Mutations in a minibinder against a Herbaspirillum DUF6471 protein

The starting design is a 66-residue, three-helix minibinder that rests against helices and loops of a DUF6471 domain-containing protein from Herbaspirillum. All structures here are model-generated, and the effects on binding are predicted from them rather than measured.

Target: MSESHSPWIGLTARIVRVVLARQDVSYAKLVSGLAELGYVDDEKPLAARVSMGRIRLSLLLQIMKVANCPVPLLWREALSAEDVSVTEQEQWEFRASRVIAAEMSQCPLATVDEVTHKLVALGAGHTEKTLANQIHSGEMFLPVFLRFAVILRSPSLALFVDYSELLDVAAMEMRANEVDGS

Starting design: DDDDDDDDAAAAAVEAALFDALLASAFAYGIEDPDEIYNRVESSLEVFRRNRGDPGFFDFIAGLLQ

Below, residues numbered up to 66 belong to the binder, and all higher numbers to the target. Binder helix 1 meets the target loop around R153 and P155. Helix 2 runs along the target from D162 to R175, and helix 3 lays hydrophobic side chains against K118, L122, I151, L167 and M174. Each mutant is compared with the parent sequence, the best design up to that point.

The first mutant is N51F/D59R/G63S. N51 packs against A171 and hydrogen-bonds to R175, D59 has no lasting contact, and G63 grazes K118. Predicted affinity goes down sharply. The model cannot place the binder reliably, so contacts offer no explanation.

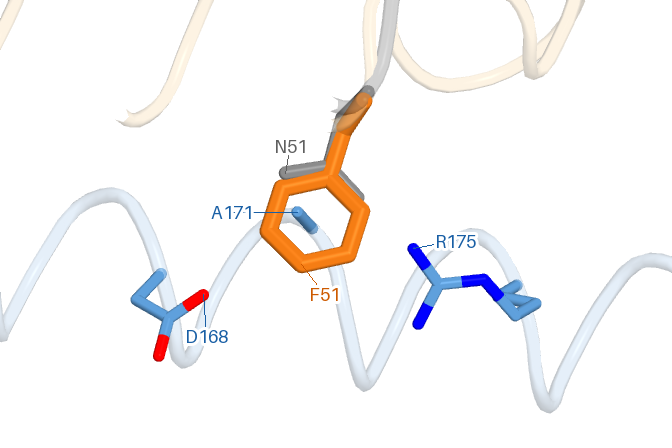
N51F overlaid on the parent's pose near target D168, A171 and R175, with the old side chain gray, the new one orange and target residues blue. Only one of the repeated predictions is pictured each time, with dashes for its possible hydrogen bonds; the text goes by what most predictions agree on, which may be fewer bonds.

E46D/N51F/G63S repeats the changes at N51, beside A171 and R175, and G63, beside K118, and shortens E46, which has no regular partner. Probably, this leaves the binder holding the target far less tightly. Again there is no trustworthy pose. Either shared mutation could be responsible.

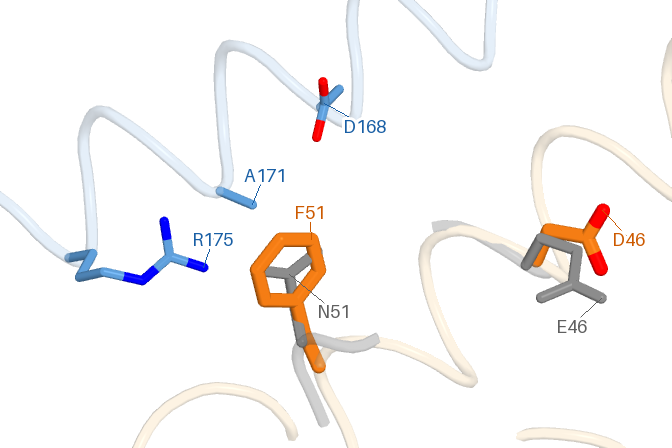
N51F and E46D overlaid on the parent's pose, with target D168, A171 and R175.

In D54K/F57T/F60L, D54 starts near the like-charged E178, F57 lies against L167 and A171, and F60 against K118, L122 and M174. Predicted affinity relative to the parent sequence falls. The binder sits differently, and none of the new residues keeps a contact. Losing two aromatic rings plausibly outweighs any relief of charge repulsion.

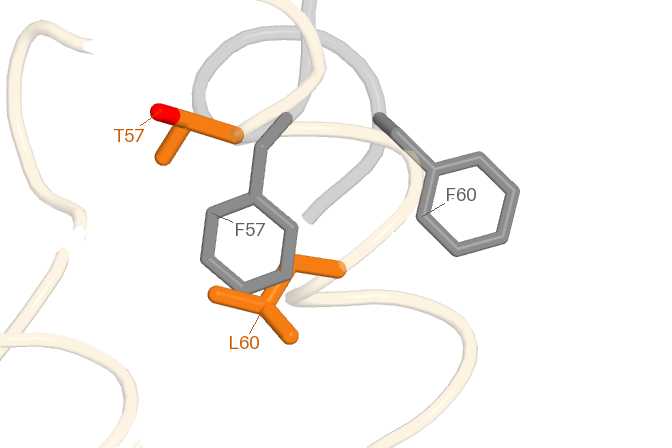
F60L and F57T, with the old binder overlaid on the mutant's pose and no target residue near enough to draw.

S44E/F57H/G63A changes S44, which brushes Y163, S164 and L167, along with F57 on L167 and A171, and G63 by K118. By the model's reckoning, it is a much weaker binder than the parent sequence. The pose shifts and all three positions lose contact. More polar histidine may suit the hydrophobic patch poorly, and the two small residues may have little room to grow.

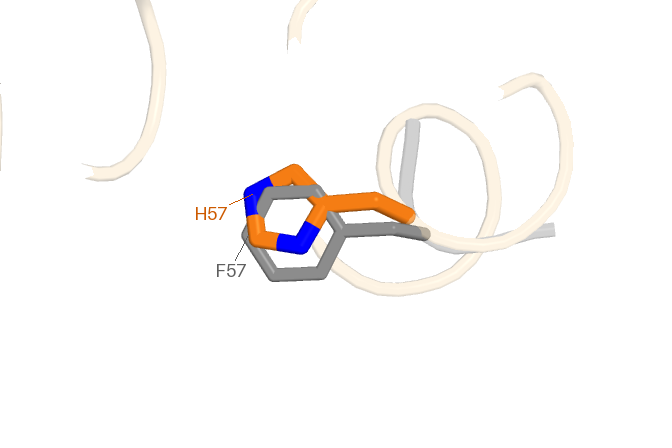
F57H, with the old binder overlaid on the mutant's pose and no target residue near enough to draw.

Next is Y29F/R40Y/G56A. Y29 rests on P155, R40 forms a salt bridge with D162, and G56 just reaches M174. What this produces, in the prediction, is tighter binding. F29 nestles among L74, E103, Q106, C107, S154 and P155. Y40 covers P155 and Y163 and hydrogen-bonds to the R153 backbone, while A56 packs against E178 and bonds to it through its own backbone. Elsewhere, A21 meets R153, S43 bonds to S164, and the S25 hydrogen bond moves off the R153 backbone to another part of that residue. Burying more surface around P155 likely repays the lost salt bridge, though no mutation can be credited alone. This mutant becomes the parent sequence.

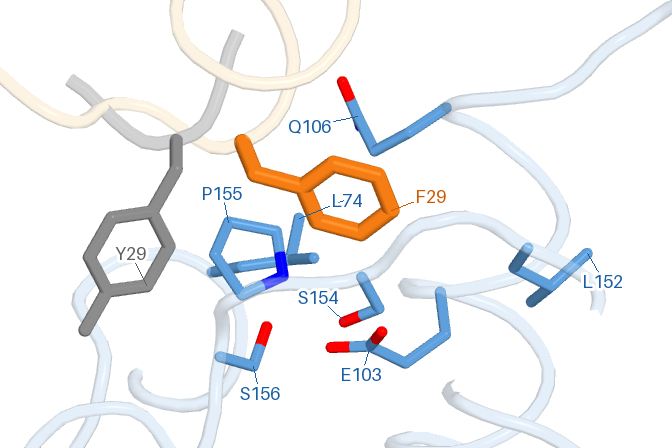
Y29F with target L74, E103, Q106, S154 and P155.

S25K/A28S/G63A alters S25, hydrogen-bonded to R153, A28, at the edge of Q106, and G63, whose backbone now bonds to K118. Predicted affinity drops steeply. No dependable pose emerges. A long, positive lysine beside R153 is one suspect, and replacing G63 is another.

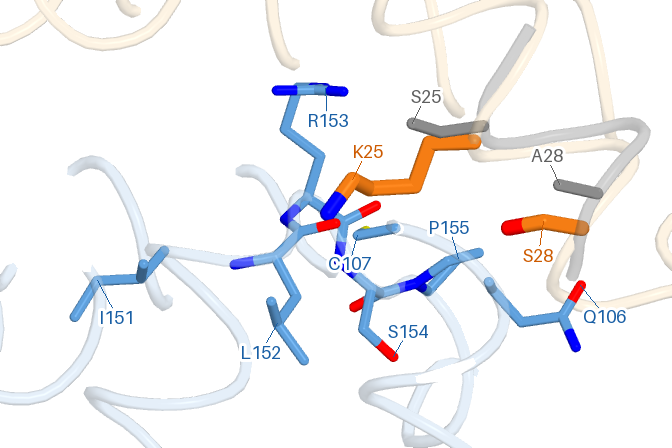
S25K and A28S overlaid on the parent's pose, with target Q106, R153 and P155.

In A21S/N39H/N51F, A21 starts against R153, N39 has no stable contact, and N51 touches A171 and bonds to R175. Probably, these mutations leave the binder gripping the target more tightly. S21 hydrogen-bonds to R153 and H39 to D162, while F51 spreads over A171, M172 and R175. D54 gains a salt bridge to R175, and the hydrogen bonds from S25 and G63 disappear. The ring plausibly suits the methionine and the hydrocarbon stem of the arginine. Since N51F is accommodated here, G63S becomes the likelier culprit in the first two mutants, although their parent was different. All three mutations carry forward into the new parent sequence.

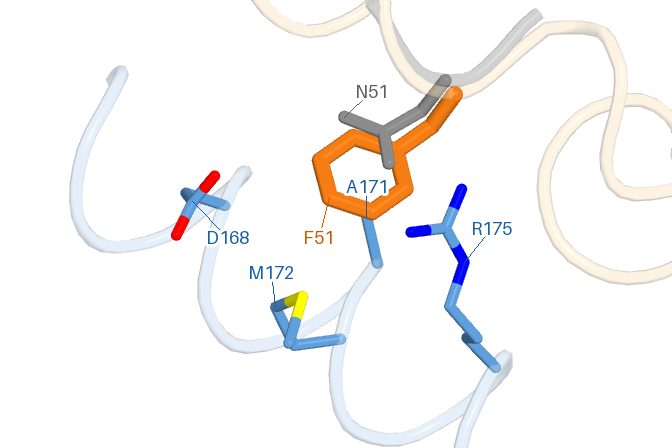
N51F with target D168, A171, M172 and R175.

Y40T/V47F/L64F changes Y40, on R153, P155 and Y163, and V47, on S164, L167 and D168. It also replaces L64, which packs against K118 and I151 and bonds through its backbone to R153. Predicted affinity relative to the parent sequence falls a long way. The binder adopts another pose, with none of the three in steady contact. Threonine probably covers too little surface, while the phenylalanines may overfill their sites.

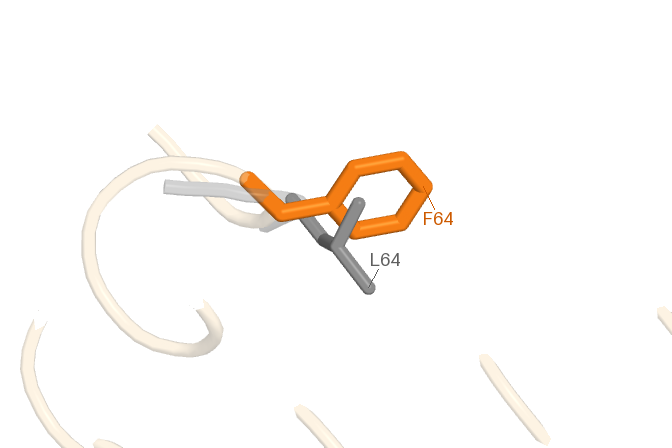
L64F, with the old binder overlaid on the mutant's pose and no target residue near enough to draw.

F29Y/R50I/F51Y adds hydroxyls to F29, between L74 and P155, and F51, on A171, M172 and R175. It also replaces R50, which pairs with D168. By the model's reckoning, it is about as good a binder as the parent sequence. Both tyrosines keep most or all of the packing, with Y29 bonding to E103 and S154, and Y51 to D168. I50 makes no lasting contact. The new hydrogen bonds may offset the lost salt bridge, or that bridge may matter little. The parent sequence stays.

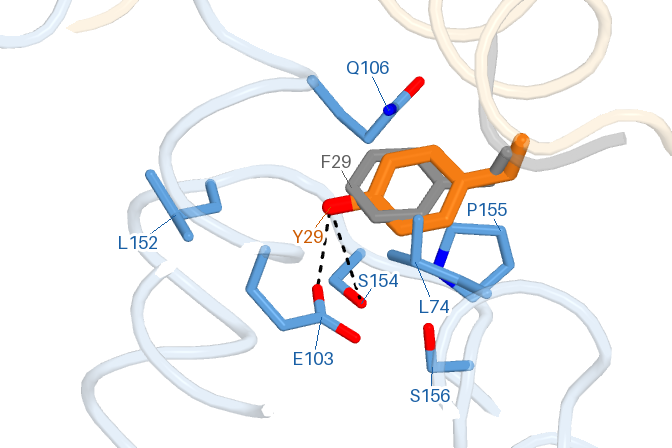
F29Y with target L74, E103, Q106, S154 and P155.

F29Y/Y40W/F51N changes three rings: F29 beside L74 and P155, Y40 on R153, P155 and Y163, and F51 on A171, M172 and R175. What it produces is weaker predicted binding. Y29 sits as in the previous mutant. W40 still packs but lacks the bond to the R153 backbone, and N51 bonds to R175 but leaves M172 uncovered. The S43–S164, D54–R175 and F60–V150 contacts also go. Because Y29 appeared tolerable before, positions 40 and 51 are the likelier causes.

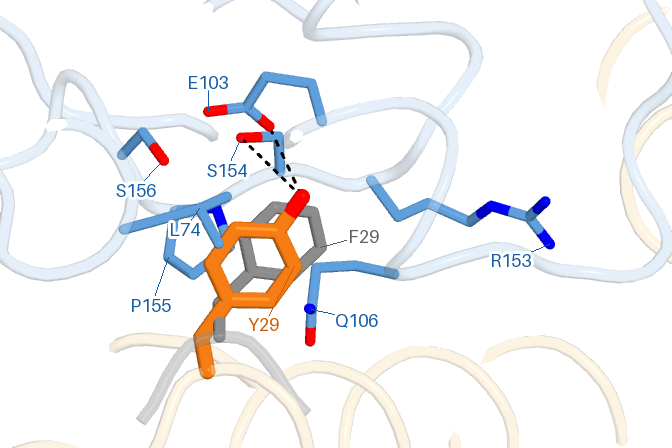
F29Y with target L74, E103, Q106, R153, S154 and P155.

Y40H/D54E/L64I changes Y40 on R153, P155 and Y163, D54 in its salt bridge with R175, and L64 against K118 and I151. Predicted affinity goes down heavily. The model settles on no pose. Histidine may be too short to reproduce the tyrosine's hydrogen bond, and isoleucine, branched near the backbone, may fit poorly where leucine sits.

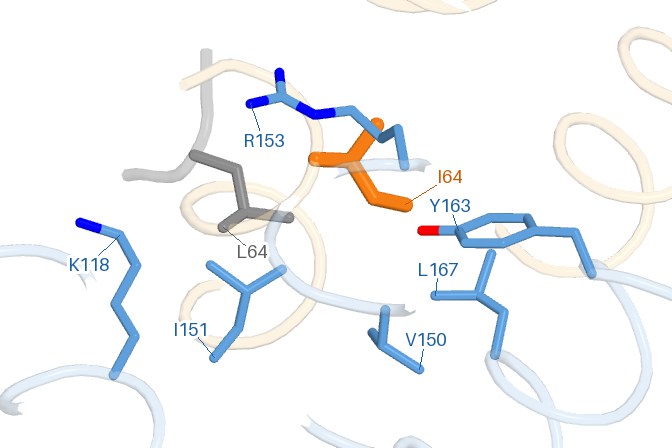
L64I overlaid on the parent's pose, with target K118, V150, I151 and R153.

In A28S/V47Q/A56Y, A28 starts out skimming Q106, V47 sits on S164, L167 and D168, and A56 meets E178. Probably, the binder is left attached far less tightly. Its placement is too uncertain to read contacts from. A longer, polar residue against L167 or a bulky ring beside E178 could each disturb a close fit.

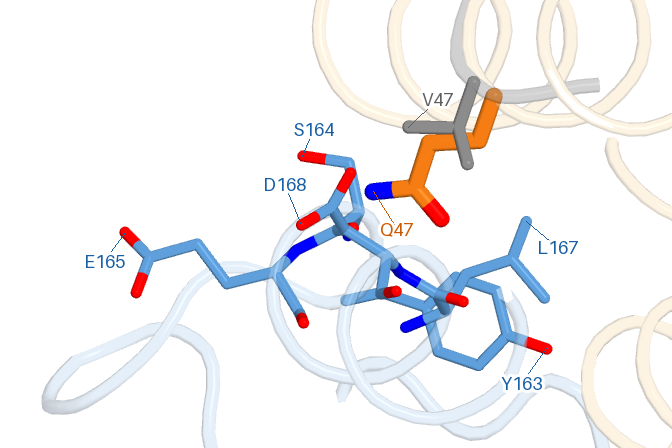
V47Q overlaid on the parent's pose, with target Y163, S164, L167 and D168.

D6E/G53H/D54V changes D6 and G53, neither in regular contact with the target, and D54, paired with R175. Predicted affinity stays roughly level with the parent sequence. E6 and H53 remain out of contact, and V54 packs against R175. The salt bridge from this loop therefore seems replaceable. The parent sequence is kept.

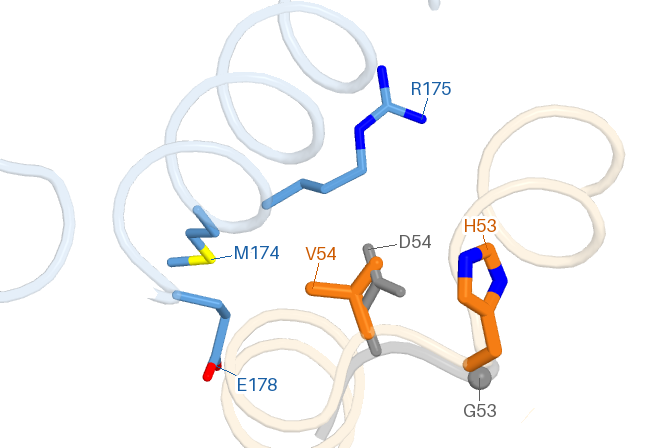
D54V and G53H with target M174, R175 and E178.

A28V/F51Y/F57L alters A28 near Q106, F51 on A171, M172 and R175, and F57 on L167, A171 and M174. By the model's reckoning, it binds far more weakly than the parent sequence. V28 presses against Q106, Y51 bonds to D168 but loses M172, and L57 no longer reaches L167. The L22–R153, F29–E103 and S44–Y163 contacts vanish too. Y51 seemed acceptable earlier, which points toward a gap left by leucine or crowding from valine.

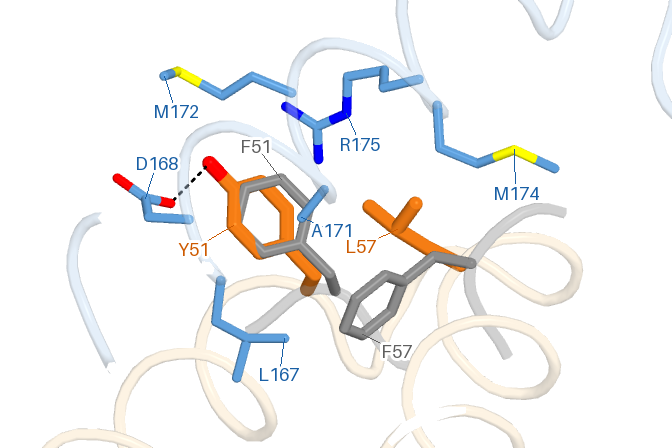
F51Y and F57L with target L167, D168, A171, M172, M174 and R175.

Y40H/S43N/F57Y replaces Y40 on R153, P155 and Y163, S43 in its hydrogen bond to S164, and F57 on L167, A171 and M174. What this produces is much weaker predicted binding. No convincing pose is found. Y40H has now appeared in two such mutants, though a longer residue at 43 or a hydroxyl in the hydrophobic site at 57 could also contribute.

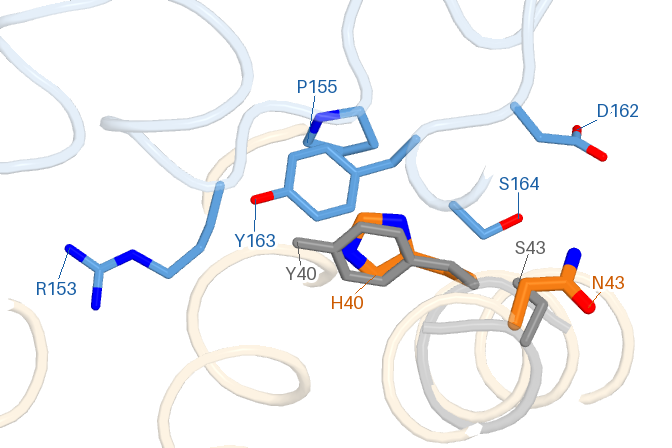
Y40H and S43N overlaid on the parent's pose, with target R153, P155, D162, Y163 and S164.

S21W/Y40F/P55K changes S21, bonded to R153, Y40, bonded to the R153 backbone and lying on P155 and Y163, and P55, which scarcely reaches E178. Predicted affinity goes down markedly. The binder moves, and none of the new residues holds a contact. Tryptophan may crowd R153, and phenylalanine lacks the hydroxyl for tyrosine's hydrogen bond.

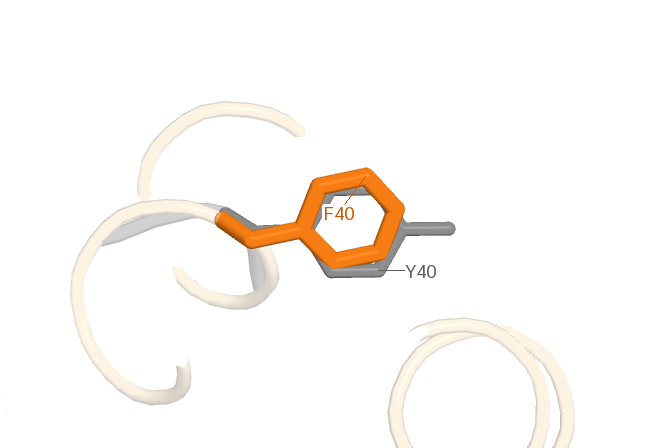
Y40F, with the old binder overlaid on the mutant's pose and no target residue near enough to draw.

The best design overall is A21S/Y29F/N39H/R40Y/N51F/G56A. It is predicted to bind far better than the starting design, and its interface is modelled with confidence.

Final design: DDDDDDDDAAAAAVEAALFDSLLASAFAFGIEDPDEIYHYVESSLEVFRRFRGDPAFFDFIAGLLQ

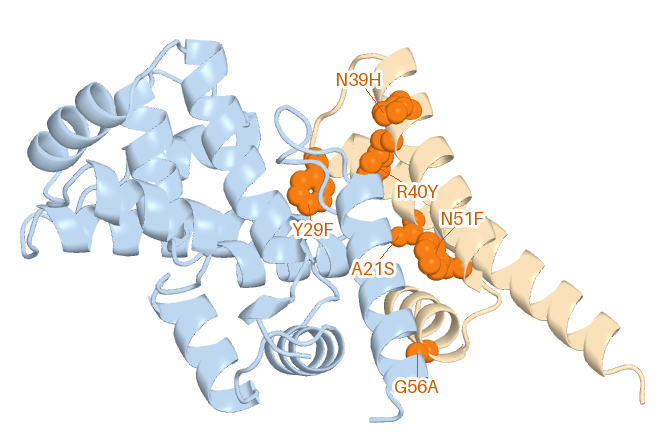
The final complex, with the target pale blue, the binder pale orange and side chains that differ from the start shown as orange spheres.

The predictions favor a binder that covers this target with aromatic rings and edges them with hydrogen bonds. Around target P155, that means phenylalanine or tyrosine at binder position 29, and tyrosine at 40, where it also bonds to the R153 backbone. Over A171, M172 and R175, position 51 suits phenylalanine and can apparently take tyrosine. F57, F60, V47 and L64 supply hydrophobic packing, with L22 against R153 and Y163. Polar S21, H39 and S43 pair with R153, D162 and S164, whereas the salt bridges from R50 and D54 look negotiable.

The predictions argue against replacing Y40, V47, F57 or L64, shrinking F60, substituting G63 or A28, and putting large side chains at 21, 25 or 56. Every mutation was tried alongside two others, so these preferences are inferences, firmest where the pattern repeats, as at positions 40, 57 and 63.